The target is Proteasome assembly chaperone 3 from Chlamydomonadales, possibly a single domain of it.

Target sequence: MEAAEAPGAPSGFPVRNRIFARLINGVTTNFVWNLYLDHLLLIITQIGTVGTVISARQDATFDGRTTFSTSVVLGKRDDPPLELAARQLVQALGELGHSKPITLCLGLRELTPPAVRELVAAVRQDNAWS

Starting minibinder sequence: SWEEFKKFFTKTYEQIVKQSKPKEAKKLAKQDLADFLEFAKKNKGKPIDQLWKEYIKVLQRKAEANN

Modelled complex:
Amino acid sequence: MEAAEAPGAPSGFPVRNRIFARLINGVTTNFVWNLYLDHLLLIITQIGTVGTVISARQDATFDGRTTFSTSVVLGKRDDPPLELAARQLVQALGELGHSKPITLCLGLRELTPPAVRELVAAVRQDNAWS
Amino acid sequence: SWEEFKKFFTKTYEQIVKQSKPKEAKKLAKQDLADFLEFAKKNKGKPIDQLWKEYIKVLQRKAEANN
Repeated sequence: MEAAEAPGAPSGFPVRNRIFARLINGVTTNFVWNLYLDHLLLIITQIGTVGTVISARQDATFDGRTTFSTSVVLGKRDDPPLELAARQLVQALGELGHSKPITLCLGLRELTPPAVRELVAAVRQDNAWS
Repeated sequence: SWEEFKKFFTKTYEQIVKQSKPKEAKKLAKQDLADFLEFAKKNKGKPIDQLWKEYIKVLQRKAEANN
């Protein structure tokens, strides 16, 4: 049998890909989770936009805290609102148990503090992967 | 634009291929890159809204097949 057997299979087996949509700041926003064996790809985009690719990697937990270092792979550099959003999303993912390297693809029209809070909330609420 | 859309996802998948260590993960990432490049070729010149709409459908179908 090719099907993986786990508690609650097949619904209890981790899905490789997950896609859902939510309104963020009034705009339909797509969230795409792609799980690779040693990497997480999270795409968050509003239709009609192309944005920034960010790489995040877990730093050593020196004092029991988990931190991530982030870097822009493609797109606008030196963009404080974007960098803040990326850091908060990565921190939320780490708090949810994601310790693998993360690639964020963010294609968002506006990164106001309320929009960032909604993004983080959506990620926390729909995290079926941890 | 189509060029920006293609560059965005090409770089994304290339980054994942580059950073994947296990052979199985790297193979999967390369397949995703190839799938995207085929999509981009077939949809050259389309407006970015249409590109996103169609590519989301492709990703949804892959998610259904993987579940």

The structures and every effect on binding reported here came from computation, not from experiment.

## Step 1: K7F+K11D

With K7F+K11D in the binder's first helix, the design ranked far lower than the start. Both lysines had rested against target L74, and the variant could not be placed on the target with confidence. Lysine's long aliphatic stem may suit that leucine better than a short, charged aspartate does, but the two swaps were not separated.

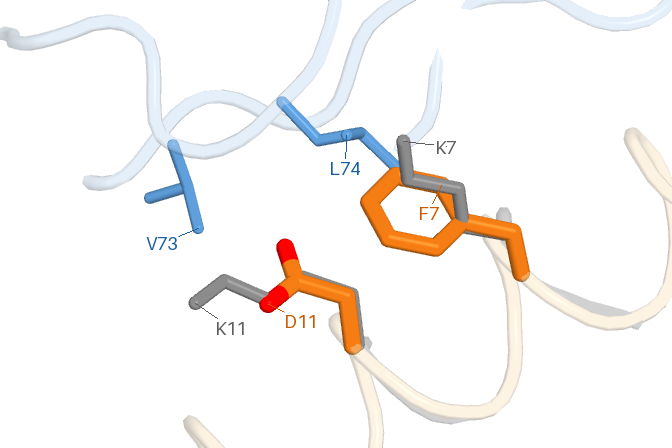
K7F+K11D overlaid on the earlier pose near target V73 and L74, with old side chains gray, new ones orange and target residues blue. Throughout, dashed lines are the polar contacts of just the one model drawn; only those that persist from model to model count as bonds in the text.

## Step 2: I48L

I48L, in the third helix, was expected to reduce affinity sharply. Binder I48 had lain against target G48 and V50, and the leucine variant had no reliable pose. Leucine is just as hydrophobic but branches farther from the backbone, a shape that may have fitted poorly among the neighbors it had in this design.

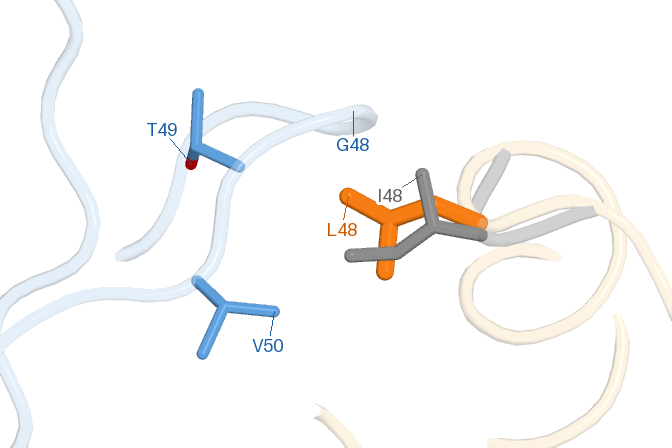
I48L overlaid on the earlier pose, beside target G48, T49 and V50.

## Step 3: K11V+I16M+A29Q

The combination K11V+I16M+A29Q ranked far below the running best, which was still the start. In the first helix, binder K11 had met target L74, and I16 had sat against target Y36, H39 and L41. A29, in the second helix, had only grazed target Y36. No dependable complex emerged, so crowding by methionine or glutamine was only a possibility.

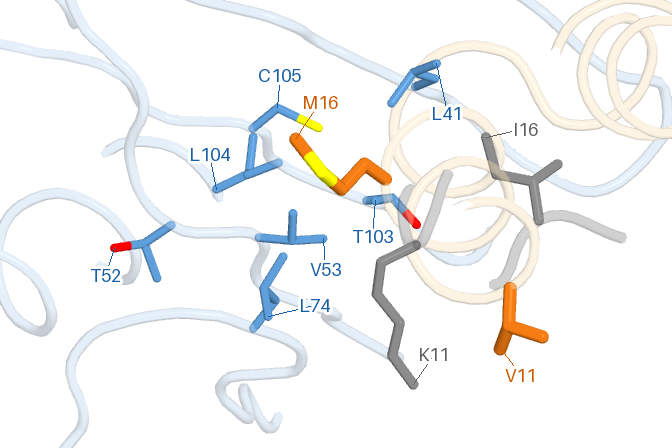
K11V and I16M overlaid on the earlier pose, with target residues including L41, V53, L74 and T103.

## Step 4: Y13F+Q15L+I16A

Y13F+Q15L+I16A, all in the first helix, ranked lower. Binder F13 settled against target L41, which the tyrosine had hardly reached, and L15 kept the glutamine's contact with target V73. A16 still touched target Y36 but let go of H39 and L41. Alanine may have been too small to fill that patch, although no variant tested it alone.

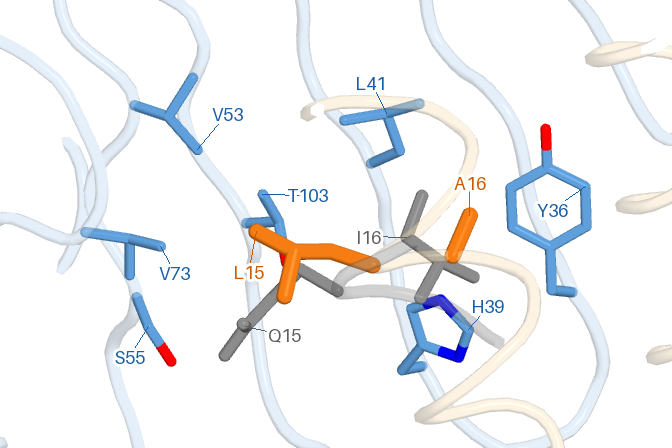
Q15L and I16A among target Y36, H39, L41, V73 and T103.

## Step 5: F8H+F9W+K21P

A large drop in affinity was expected from F8H+F9W+K21P. In the first helix, binder F8 had covered target V50, G51, T52, V53 and C105, and F9 had leaned on target I43. The backbone of K21, in the following loop, had hydrogen-bonded to target D38. The variant's pose was uncertain. Histidine is polar for so greasy a patch, tryptophan is bulky and proline has no backbone NH to donate, so any of them could have contributed.

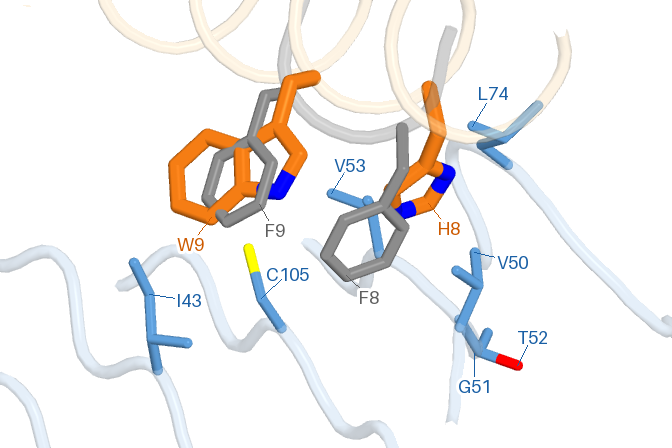
F8H and F9W overlaid on the earlier pose, near target I43, V50, V53 and C105.

## Step 6: Q15H+P22D+I56M

Q15H+P22D+I56M ranked higher and became the running best. Binder Q15 had touched only target V73, whereas H15 also reached T103 and hydrogen-bonded to S55, a fitting role for a ring that both packs and offers polar nitrogens. In the loop, D22 kept the proline's contact with target D38, added a backbone hydrogen bond to it and touched L37. In the third helix, the longer M56 extended from target N30 to V32.

Binder S20 also gained a hydrogen bond to target D38, while binder A25 left target L37. Each swap added contacts, so none could take sole credit.

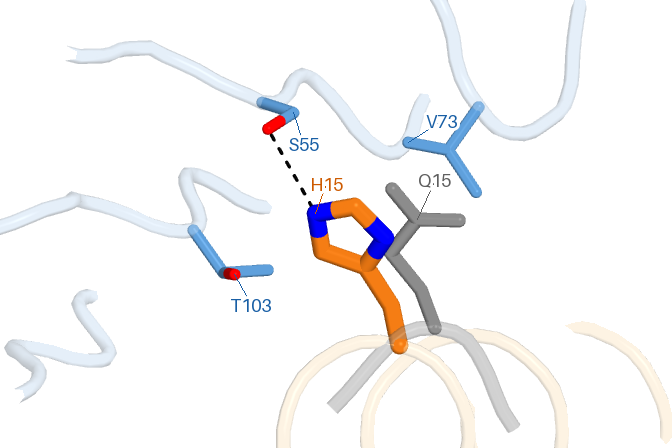
Q15H beside target S55, V73 and T103.

## Step 7: I16V

On its own, I16V was expected to enhance affinity, and it was carried forward. Binder V16 retained the contacts with target Y36, H39 and L41 and added T103. Elsewhere, binder Y13 closed on target L41, L59 reached target I19, and F8 traded target T52 for T45. Valine probably let the first helix seat better while still filling a space that alanine had left partly empty.

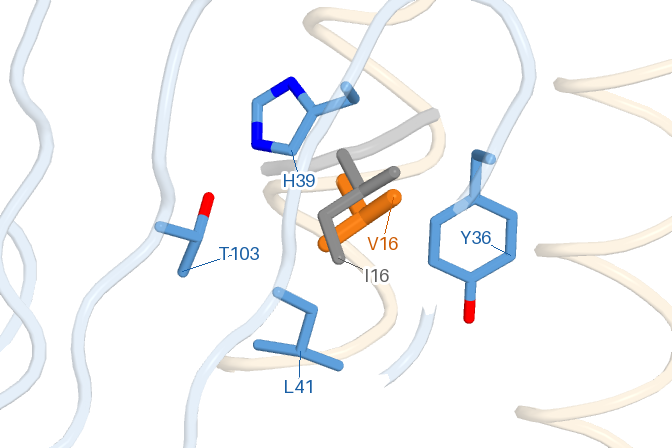
I16V against target Y36, H39, L41 and T103.

## Step 8: S20I

The loop swap S20I left the ranking about the same and was not kept. Binder S20 had hydrogen-bonded to target D38, while isoleucine lay against target Y36 and H39 instead. The binder's terminal N67 also lost its hold on target V15 and R16. New nonpolar contact seems to have roughly offset what was given up.

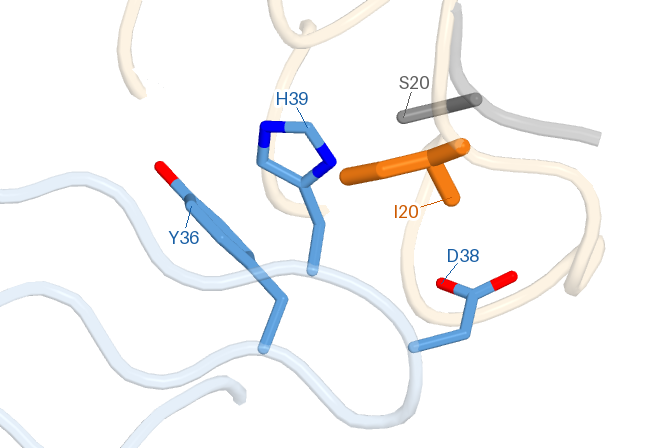
S20I near target Y36, D38 and H39.

## Step 9: E4G+K21F+D32E

E4G+K21F+D32E ranked much lower than the running best. Glycine at binder position 4 nearly lost the contact with target V50, and it tends to destabilize helices. F21 preserved the backbone bond to target D38. In the second helix, D32 had hydrogen-bonded to target Y36, but E32 found no stable partner. That bond may depend on aspartate's shorter reach, though the glycine could also explain the loss.

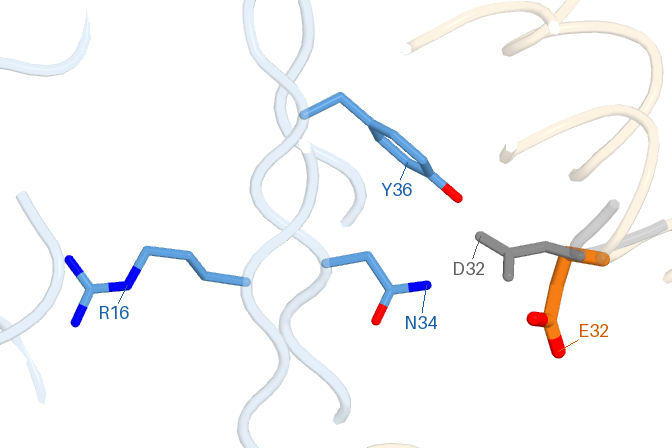
D32E with target R16, N34 and Y36.

## Step 10: F8L

No real change in affinity was expected from F8L, and the running best stood. The binder's phenylalanine had touched target T45, G51, V53 and C105, while leucine rested on L74 instead. The bond from binder S20 to target D38 also disappeared. Despite its broad footprint, the aromatic ring appeared to be dispensable.

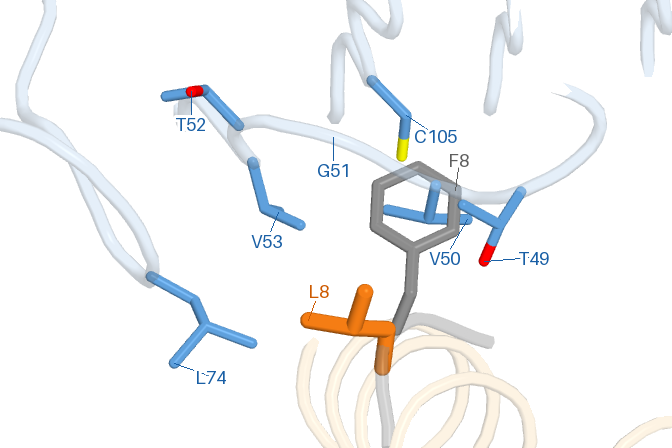
F8L near target G51, V53, L74 and C105.

## Step 11: D22T

D22T ranked lower. Threonine kept the binder's backbone hydrogen bond to target D38 but lost the contact with L37, and binder S20 no longer bonded to D38. The missing contact with L37 may have mattered, although contacts also slipped farther away, at binder F8 and N67.

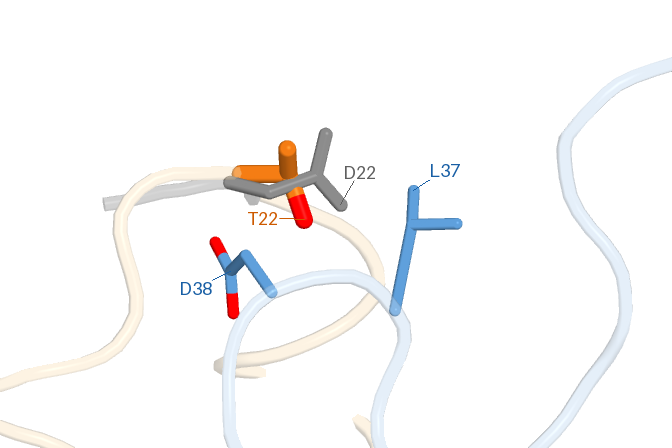
D22T beside target L37 and D38.

## Step 12: V16A+S20A+L28Q

Together, V16A+S20A+L28Q were expected to reduce affinity greatly, and no trustworthy pose was found. Binder V16 had filled the patch of target Y36, H39, L41 and T103, S20 had bonded to target D38, and L28 in the second helix had lain on target Y36. Less hydrophobic cover around Y36 was a plausible cause, since losing the serine had been tolerated in step 8.

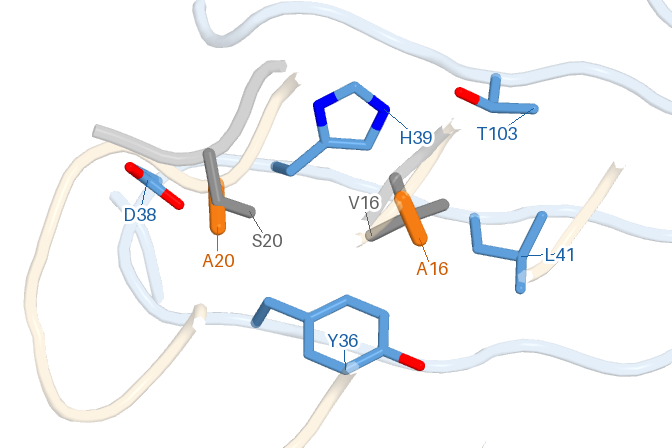
V16A and S20A overlaid on the earlier pose, with target Y36, D38, H39, L41 and T103.

## Step 13: D22I+L28I+K30Q

D22I+L28I+K30Q ranked about level with the running best and was set aside. Binder I22 touched target L37 and kept the backbone bond to D38, suggesting that this position did not need a charge. I28 added target P14 and V15 to the leucine's contact with Y36, while position 30 stayed off the interface. Lost hydrogen bonds from binder S20 and N67 may have canceled the gains.

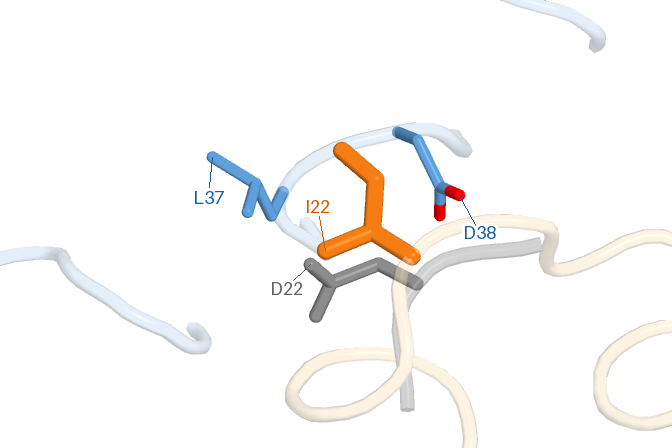
D22I next to target L37 and D38.

## Step 14: K11W+Y13I+N66W

For K11W+Y13I+N66W, the ranking fell steeply. Binder W11 spread from target L74 onto V53 and V73, but nearby H15 lost its packing against target S55 and V73, perhaps displaced by the large ring. I13 gave up the tyrosine's contact with target L41. At the end of the third helix, W66 only brushed target F13, V15 and N17, where asparagine had hydrogen-bonded to N17. The blame could not be apportioned.

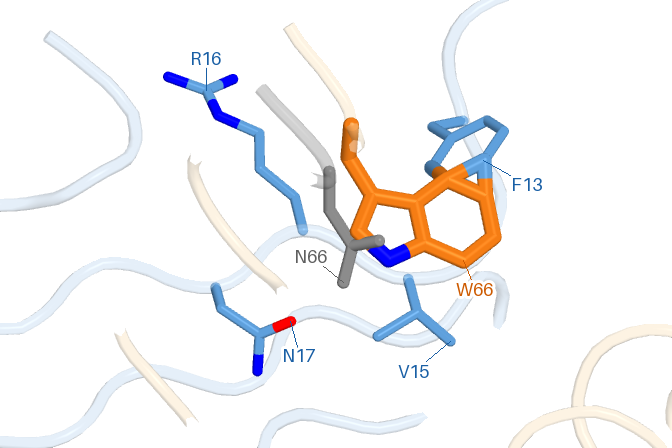
N66W near target F13, V15, R16 and N17.

## Step 15: A29L

The single swap A29L was expected to reduce affinity substantially. Leucine touched target Y36 as alanine had, but binder V16 lost that tyrosine, and binder E4 and F8 lost target V50 and T45, respectively. The larger side chain probably acted as a wedge that shifted the first helix. Crowding would also fit the result with glutamine here in step 3.

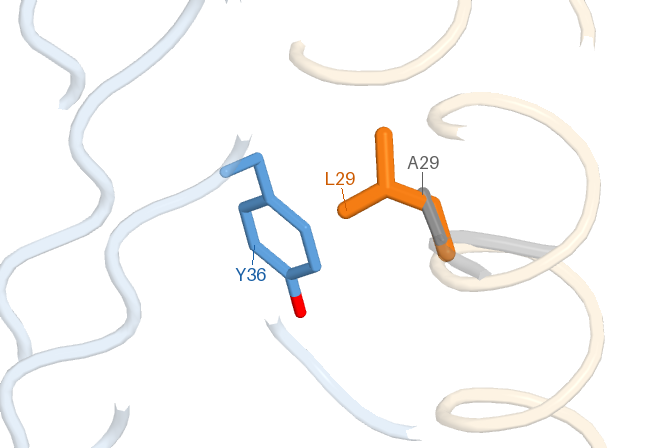
A29L against target Y36.

## Step 16: F8V+L28F

F8V+L28F ranked higher and replaced the running best. Binder V8 only skimmed the patch around target G51, V53 and C105 that phenylalanine had covered. F28 kept the contact with target Y36 and extended to P14 and V15, surfaces well suited to an aromatic ring, and binder K11 gained target V73. Neither swap was tried alone, and I28 had reached the same residues without a net gain, so the contacts did not fully explain the improvement.

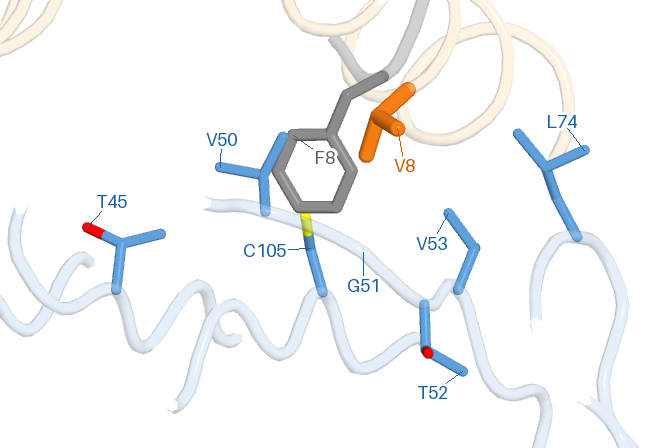
F8V near target T45, V50, G51, V53, L74 and C105.

## Step 17: F9Y+I48L+W52D

F9Y+I48L+W52D was expected to enhance affinity and was kept. Binder Y9 stayed on target I43. L48 lay against target G48 and T49, where isoleucine had by then only grazed G48. W52 had rested on target T45 and I47, whereas D52 hydrogen-bonded to the backbone of target G48.

I48L alone had ranked far lower in step 2, so its effect evidently depended on context. Removing the bulky tryptophan one helical turn away may have made room for it, although other swaps had also accumulated.

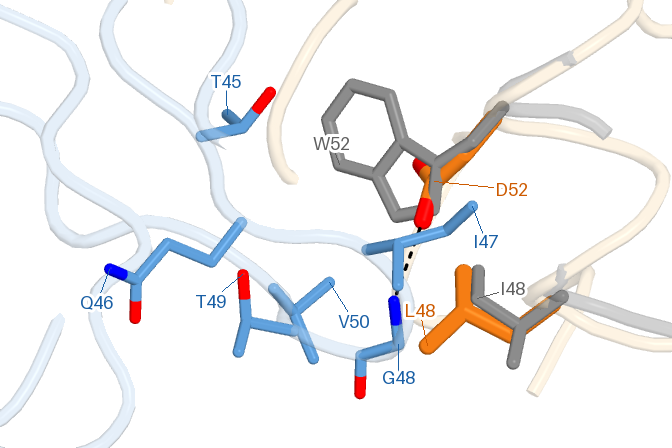
I48L and W52D beside target T45, I47, G48, T49 and V50.

## The final design

The design from step 17 was the best overall and ranked far higher than the start, with a confidently predicted interface. It carried F8V+F9Y+Q15H+I16V+P22D+L28F+I48L+W52D+I56M.

Final sequence: SWEEFKKVYTKTYEHVVKQSKDKEAKKFAKQDLADFLEFAKKNKGKPLDQLDKEYMKVLQRKAEANN

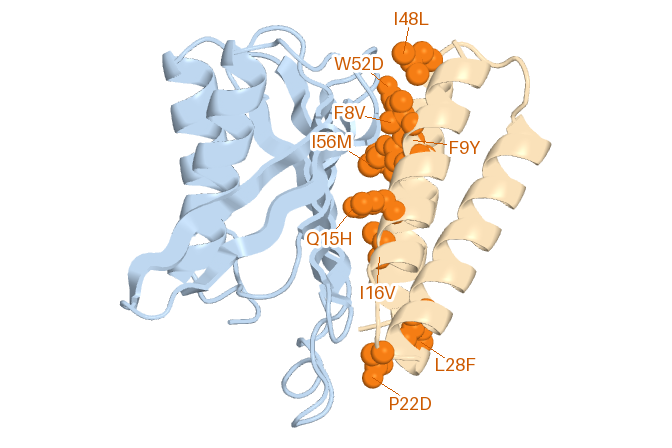
The final complex, with the target pale blue, the binder pale orange and side chains that differ from the start as orange spheres.

## What this target wants

The predictions favored a close fit around target Y36, H39 and L41. The clearest evidence was for valine at binder position 16 and a small residue, alanine, at 29, since single swaps tested both. The best design also surrounded target Y36 with a hydrophobic residue at 28 and a hydrogen-bonding aspartate at 32. The binder's loop held target D38 through the backbone at 21 and 22, ideally with a side chain at 22 that reached target L37.

Along the first helix, the favored designs had lysines at 7 and 11 over target L74, aromatics at 9 and 13 on target I43 and L41, and histidine at 15 bonding to target S55. Position 8 accepted nonpolar residues of several sizes. In the third helix, L48 and D52 together met the target's G48 loop, M56 and L59 covered target V32, and N66 bonded to target N17. Most of these preferences came from combined swaps or unchanged positions and were less certain.

The predictions argued against leucine at binder position 29, threonine at 22 and I48L alone in the starting design. More tentatively, they disfavored alanine at 16, glutamate at 32, polar residues at 8 or 28, and replacing K11.